Researcher: The target is fatty acid-binding protein, muscle-like isoform X1, from Schistocerca.

Target sequence: MTLGSAVESASDVVSNRKSMKQFSGIVYKLDVDTQENVEDFIYEMGIHDLEAIRNAVTLDSTFMLTVEGDRFTQTSQTGDWKESFSYRLGEPFDQVAYNGVKIRSVITAVGPTTHCHVQDYADGLQMKIEKCFSPEKLVLTLTLKDIVARREYLAVNK

Starting binder: EEEEEEEEAFKKIKEFLEELKKKGDEESKKIYNLIITFMVIYILHSSKSSSLLSFVRKIIKKYR

In silico complex, binder last:
Amino acid sequence: MTLGSAVESASDVVSNRKSMKQFSGIVYKLDVDTQENVEDFIYEMGIHDLEAIRNAVTLDSTFMLTVEGDRFTQTSQTGDWKESFSYRLGEPFDQVAYNGVKIRSVITAVGPTTHCHVQDYADGLQMKIEKCFSPEKLVLTLTLKDIVARREYLAVNK
Amino acid sequence: EEEEEEEEAFKKIKEFLEELKKKGDEESKKIYNLIITFMVIYILHSSKSSSLLSFVRKIIKKYR
């Protein structure tokens, strides 16, 4: 069972929430040349059209996190397609994968500046997305089975 | 019951993608690639299913 490996305390959640406020509203833009193993990651997720994968991962993309009390809202945009969702640390929620498989998700604090999103798929697959924030960049680490993928986004001043 | 409607929607998306692949003309290839691109974006954004289904339903309606 995976539940016992990342036990959050109330102190860790409060500390992370305070620290993450410094990043609220910062727009991070994908630096396409920083990607490692992302195409292999998508392939292992079940999408095998390699040319379509390559095209998708090189599209302009931005990410923003908004902090409002204990609620975090992530906003992603790729091209004209923009979407958001909200979450609280440690509070499980349901999602559905691109292929219809049910997902049980939880997002937890890892130190002061990282959120770790664990997705448990109904077919037994587990995927992790770690988002490590800094004033200069956001580093996404995506883990599935043996594959560790990486994408970096650079902060954009407005 | 809503889970069964959602499962049927994903089945229809899969069937539509197979239909596009079989046709193979330039327009069908563009639509196929658009849907696959959106699925990759959806994975990378950790998006909710409602956005994916809404997007693909609009494409299917427009194509037909």

Modeller: All structures and binding effects here are computed, not measured.

Researcher: The first candidate changes the binder by F10L/K48Q. F10, in helix 1, rests on target V96, Y98, N99 and G100, while loop residue K48 lies against target F85. What happens?

Modeller: Predicted affinity falls. Leucine retains only G100, and Q48 leaves F85. The smaller side chain probably covers less of the target's loop, though either change could be responsible.

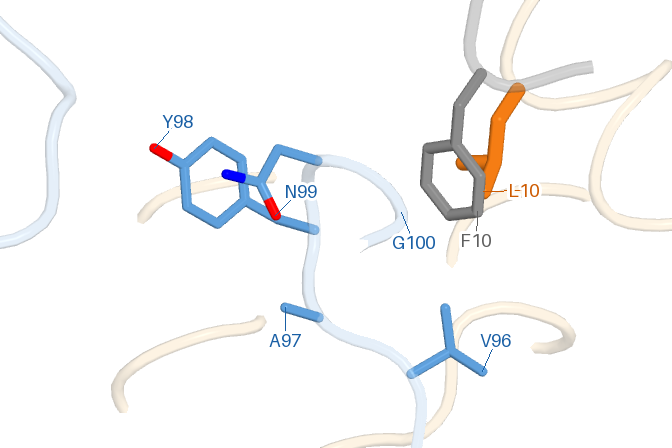
F10L beside target V96 to G100, with the old side chain gray, the new one orange and target residues blue. Only one of the repeated predictions is pictured each time, with dashes for its possible hydrogen bonds; the text goes by what most predictions agree on, which may be fewer bonds.

Researcher: What about E6W/L44M? E6 grazes target V96, and L44, in helix 2, sits against target I42 and R151.

Modeller: The pair is predicted to weaken binding. W6 settles on V96 and M44 adds target V57, but binder F10 loses V96 and G100. The bulky tryptophan may be displacing its neighbour.

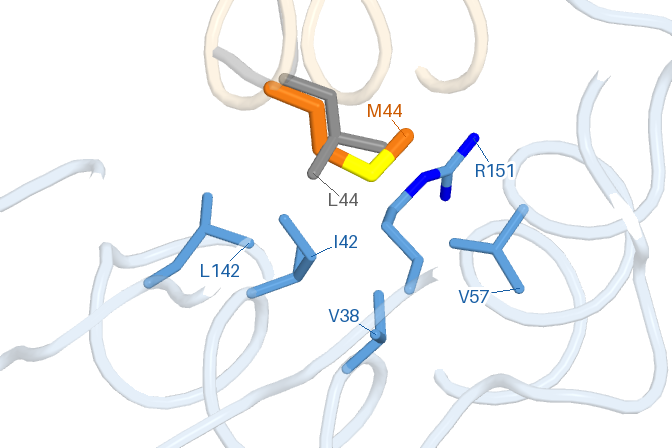
L44M among target V38, I42, V57, L142 and R151.

Researcher: F38Q/V40T/I41V is all in helix 2. F38 touches target W81, V40 meets target I42, I47, I53 and A56, and I41 lies on target T78 and W81.

Modeller: The modelled interaction gets weaker. Q38 and V41 keep their partners, while T40 loses I47 and I53. Making this face smaller and more polar may reduce hydrophobic burial overall.

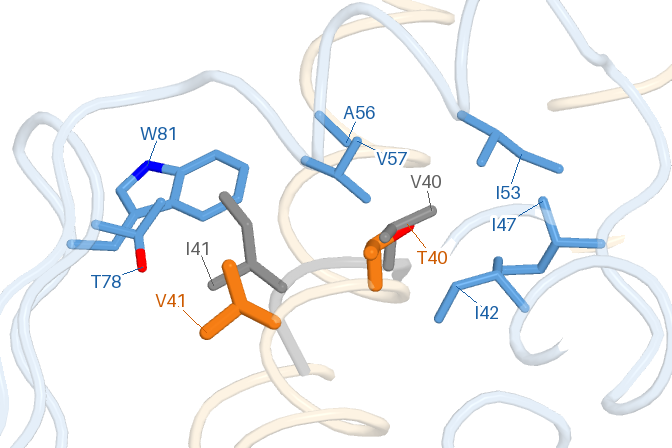
V40T and I41V with target I42, I47, I53, A56, T78 and W81.

Researcher: And F10K/Y32L/F38K? The phenylalanines cover the target's Y98 loop and W81, and Y32 brushes target D49.

Modeller: That is expected to reduce affinity. K10 reaches only G100, L32 has no lasting partner, and K38 stays on W81. Binder Y42 also loses its hydrogen bond to the target V96 backbone. Lysines may be poor covers for these uncharged patches.

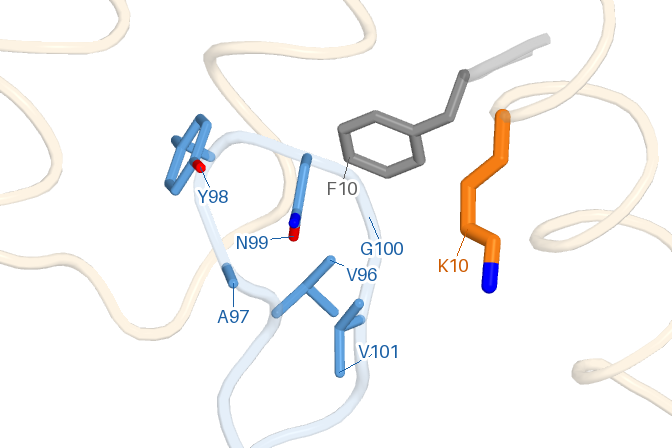
F10K beside target V96 to V101.

Researcher: Next is M39F/Y42M/S51W. M39 touches target Y98. Y42 bonds to the target V96 backbone and rests on A97 and Y98, while S51, in helix 3, hydrogen-bonds to target E83.

Modeller: These are predicted to be damaging. F39 and M42 both contact Y98, and W51 turns to target W81. The hydrogen bonds to V96 and E83 are gone, and added bulk apparently does not compensate.

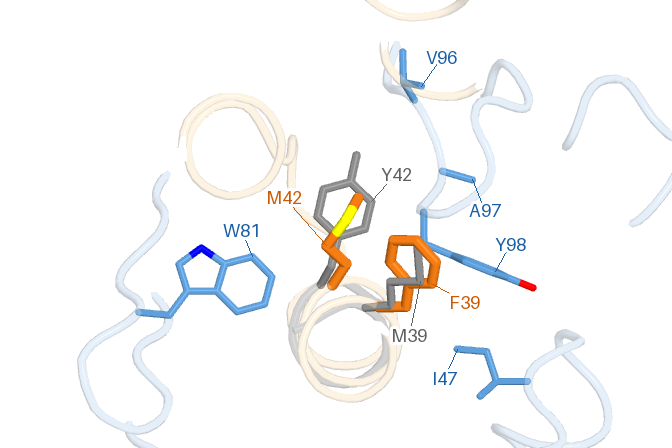
Y42M and M39F near target W81, V96, A97 and Y98.

Researcher: How does E6K/F10I/F38P fare? It replaces the glutamate near target V96 and the rings on the target's Y98 loop and W81.

Modeller: It is predicted to be tolerated, without displacing the start as the running best. K6 still skims V96, I10 holds only N99, and P38 stays on W81. A new salt bridge from binder K21 to target D49 may offset the losses. Neither ring seems indispensable.

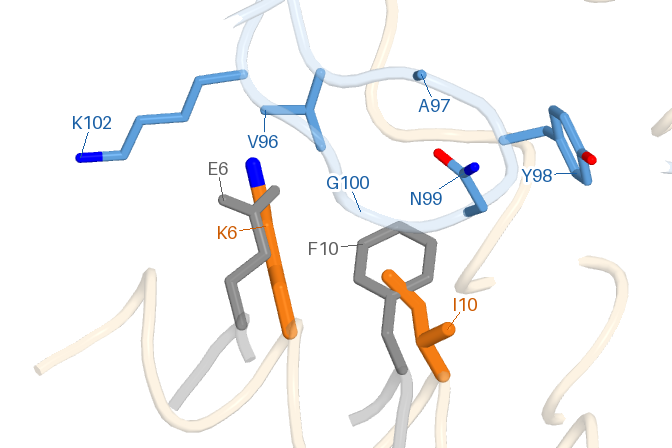
F10I and E6K near target V96, Y98, N99 and K102.

Researcher: S51E/L52F alters helix 3, where S51 bonds to target E83 and L52 leans on target Y98.

Modeller: Predicted affinity is about level, so neither is kept. E51 touches E83 without the hydrogen bond, and F52 switches to target W81. Binder H45 gains a bond to E83, perhaps balancing the exchange.

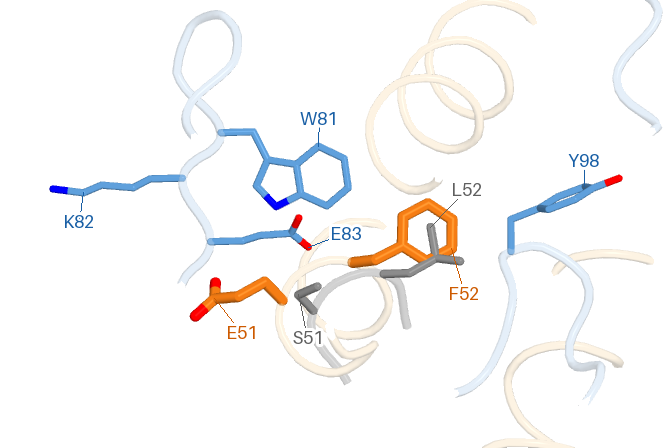
S51E and L52F near target W81, E83 and Y98.

Researcher: What of E6N/L44A? E6 is only just in reach of target V96, and L44 contacts target I42 and R151.

Modeller: Predicted affinity falls sharply. N6 remains marginal, while A44 loses I42 and hardly reaches target L140, L142 and R151. A methyl group probably leaves this largely hydrophobic pocket underfilled.

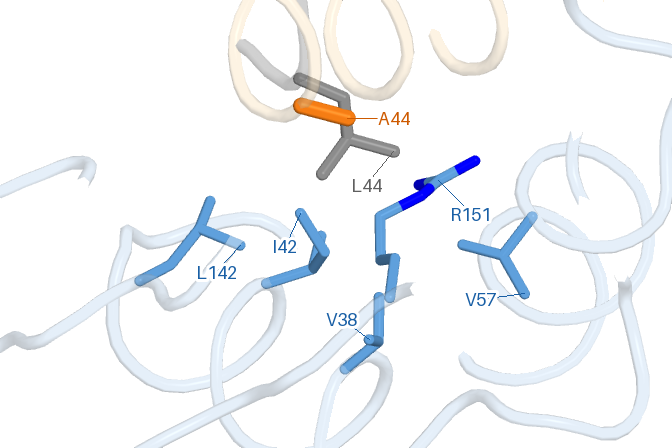
L44A among target V38, I42, V57, L142 and R151.

Researcher: Suppose that alanine comes in F10E/F38M/L44A, also replacing the rings on the target's Y98 loop and W81?

Modeller: The modelled interaction is again much weaker, and the binder shifts. E10 moves to target V101, M38 keeps W81, and A44 only grazes R151. The shared L44A is the likeliest cause, although it never appears alone.

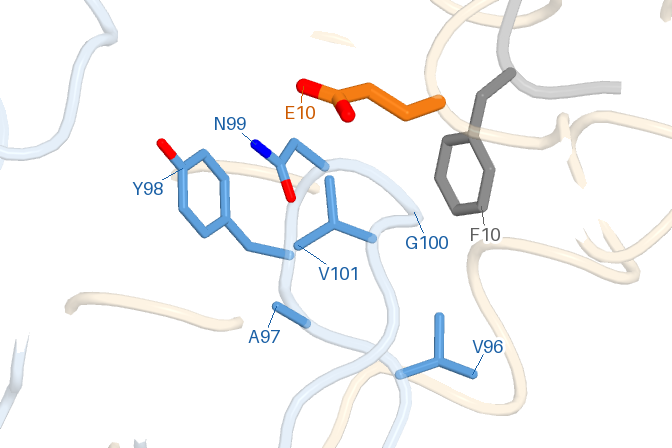
F10E beside target V96 to V101.

Researcher: Consider E3D/E6D/V40T. E3 touches target K102, E6 skims target V96, and V40 nestles among target I42, I47, I53 and A56.

Modeller: Predicted binding hardly moves, and the start stays. The shorter aspartates largely withdraw from the target, and T40 again keeps just I42 and A56. Threonine, branched like valine, can evidently be accommodated, so it may not explain the loss with F38Q/V40T/I41V.

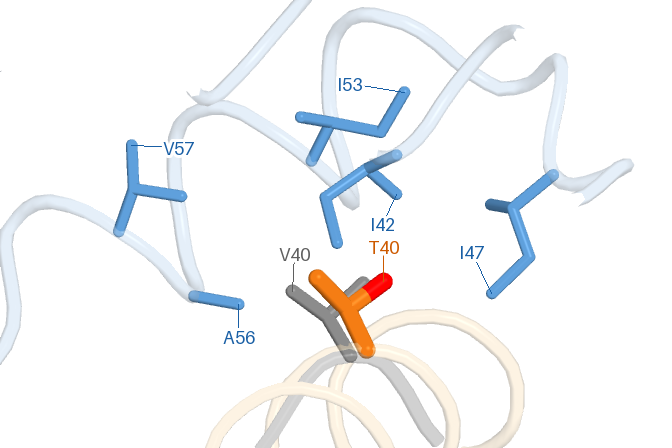
V40T among target I42, I47, I53, A56 and V57.

Researcher: And V40N/Y42W? That takes the valine from the same hydrophobic patch and the tyrosine that bonds to the target V96 backbone.

Modeller: It is predicted to be severely damaging. No reliable binding arrangement emerges, so contacts cannot explain it. Asparagine may be too polar there, or tryptophan too large.

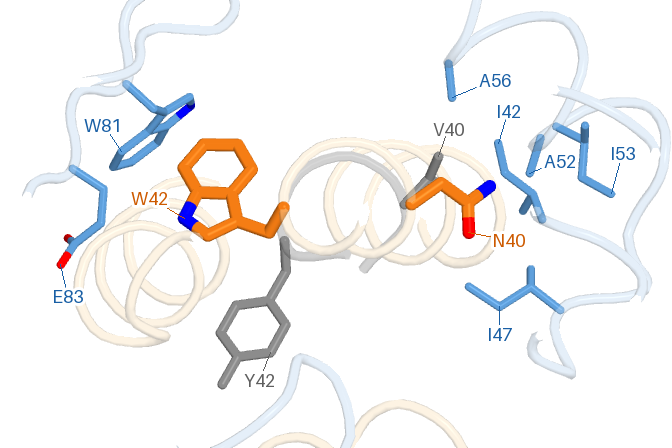
V40N and Y42W with target I42, I47, A56, W81 and E83.

Researcher: In L44E/S47H/S51A, the leucine against target I42 and R151 goes, along with serines that both hydrogen-bond to target E83.

Modeller: This is expected to reduce affinity greatly, and the binder's placement is too uncertain to assign contacts. Burying a carboxylate among hydrophobic residues could be costly even with R151 nearby, and the serine changes may add to that.

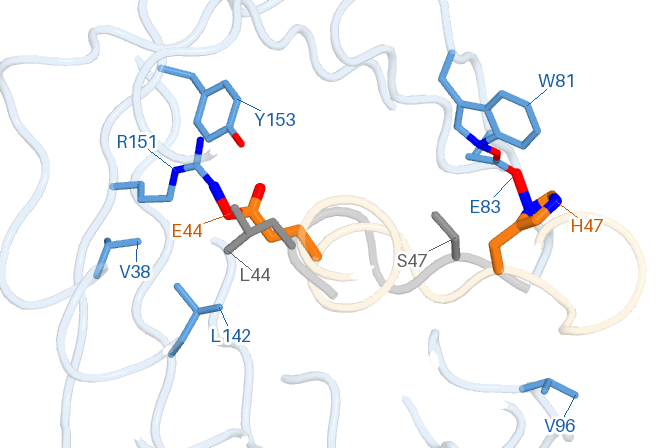
L44E and S47H with target V38, W81, E83, L142 and R151.

Researcher: What does F10M/S47P do? F10 spans target V96 and Y98 to G100, and S47 bonds to target E83 from the loop.

Modeller: Modelled binding weakens. M10 keeps Y98 to G100 but loses V96. P47 touches E83 and makes a backbone bond to target Q95, while binder V40 loses target I47 and I53. Proline's rigidity might disturb the neighbouring helix.

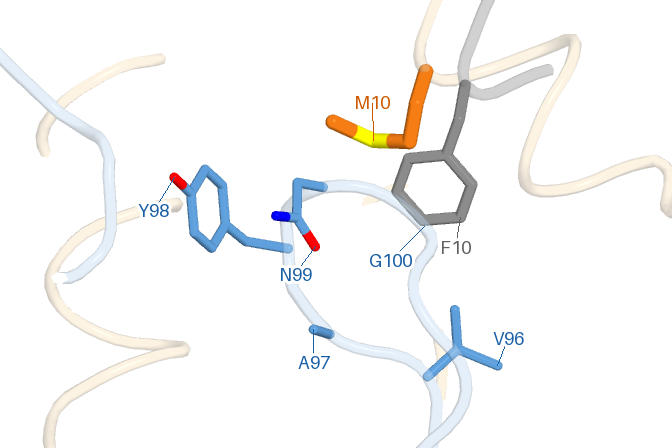
F10M beside target V96 to G100.

Researcher: Then L44F/F55R. L44 meets target I42 and R151, and F55, in helix 3, has no consistent target partner.

Modeller: The pair is predicted to strengthen binding and becomes the running best. F44 keeps I42 and R151 and adds target V38, V57 and L142. R55 forms a salt bridge with target D80 and lies on W81. Fuller occupation of the pocket and charge pairing could both contribute.

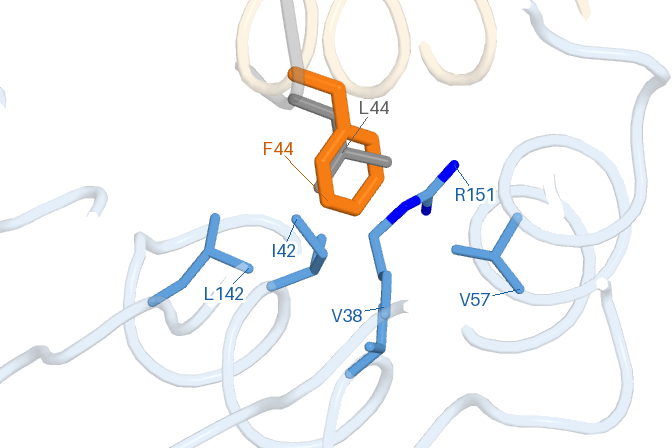
L44F among target V38, I42, V57, L142 and R151.

Researcher: On that background, what about E3I/H45R? E3 touches target K102. H45, ending helix 2, hydrogen-bonds to target Q74 through its backbone and to T78 and E83, and contacts S76, Q77 and W81.

Modeller: Predicted affinity drops steeply and the binder moves. I3 spreads over target D94 to V96 and K102, but R45 only brushes Q74 and E83. Arginine seems too long to reproduce the compact histidine's network.

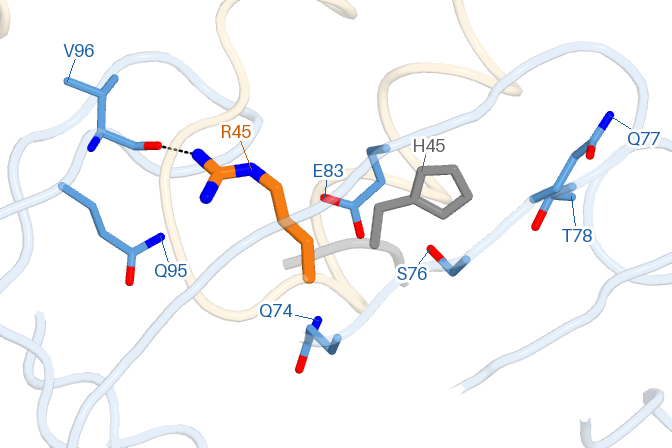
H45R near target Q74, S76, Q77, T78 and E83.

Researcher: And F10L/H45R, replacing that histidine along with the ring on the target's Y98 loop?

Modeller: This too is predicted to be very damaging. L10 holds only G100, and R45 keeps only target S76, now with a hydrogen bond. Binder R55 trades target D80 for E83. Large losses in both candidates point toward their shared H45R.

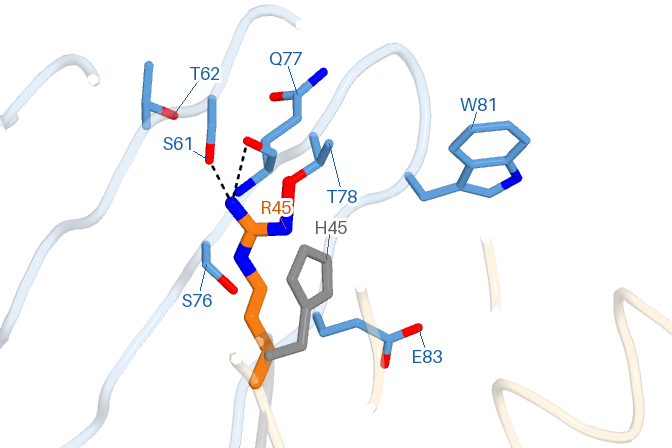
H45R near target S76, Q77, T78, W81 and E83.

Researcher: How about E6I/F10Y/Y32F? In the running best, E6 rests on target V96, F10 on V96 and Y98 to G100, and Y32 on target D49.

Modeller: The modelled interaction weakens. I6 and F32 keep their partners, but Y10 loses Y98. Binder V40 also loses target I47 and I53, and R55 its bridge to D80. The contacts do not show why such distant sites respond.

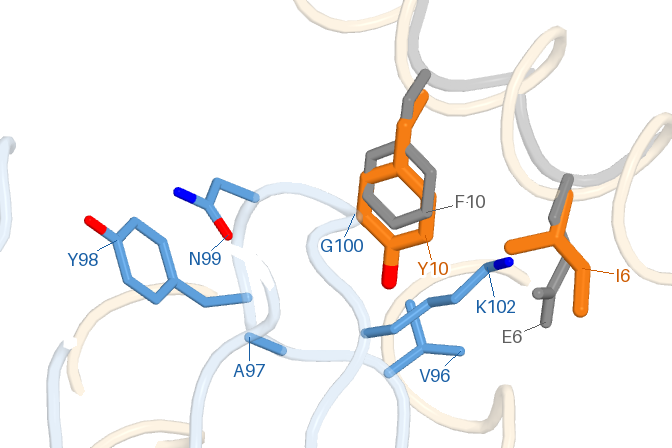
F10Y and E6I near target V96, Y98, N99 and G100.

Researcher: And F38A/Y42H/S47G? F38 lies on target W81, Y42 bonds to the target V96 backbone and touches A97 and Y98, and S47 bonds to target E83.

Modeller: The combination is expected to enhance affinity and is carried forward. A38 still touches W81, and H42 preserves tyrosine's bond and packing. G47 gives up the E83 bond, while binder S46 gains target F85. Smaller side chains and a more flexible loop may ease the fit, but no change can be credited alone.

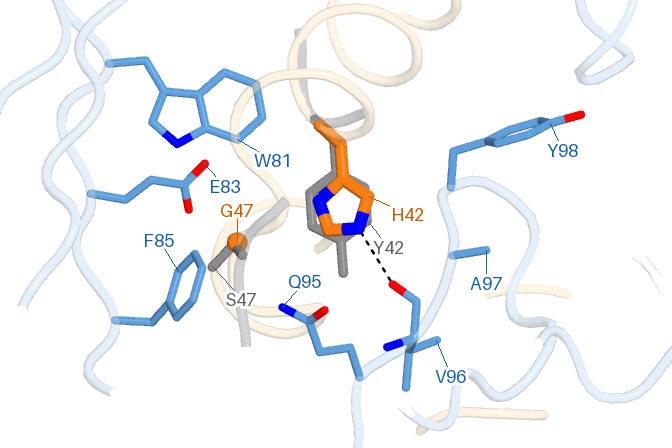
Y42H and S47G near target E83, F85, V96, A97 and Y98.

Researcher: Which design comes out best overall?

Modeller: The one carrying F38A/Y42H/L44F/S47G/F55R. Its predicted binding is far stronger than the start's, with a confidently modelled interface.

Final binder: EEEEEEEEAFKKIKEFLEELKKKGDEESKKIYNLIITAMVIHIFHSGKSSSLLSRVRKIIKKYR

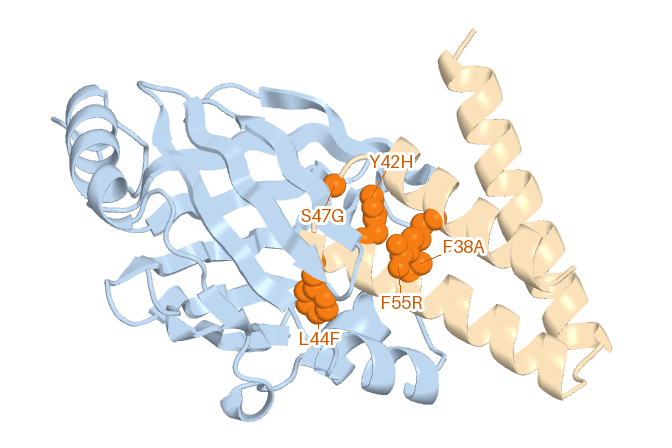
The final complex, with the target pale blue, the binder pale orange and side chains that differ from the start as orange spheres.

Researcher: So what does this target want from a binder?

Modeller: The predictions favor an interface built on helix 2. Binder position 44 suits a large hydrophobic ring in the pocket of target V38, I42, V57, L142 and R151. Position 45 suits histidine, bonding to target T78 and E83, and position 42 a modest ring that can donate a hydrogen bond to the target V96 backbone. Valine or threonine fits at 40, flanked by hydrophobic M39, I41 and I43, while 38 and 47 can be small. Beyond that helix, they favor keeping F10 on the target's Y98 loop and placing arginine at 55 beside target D80.

They argue against alanine or glutamate at 44, arginine at 45, and asparagine at 40 with tryptophan at 42. Every change comes in combination, so these preferences for individual positions remain inferences.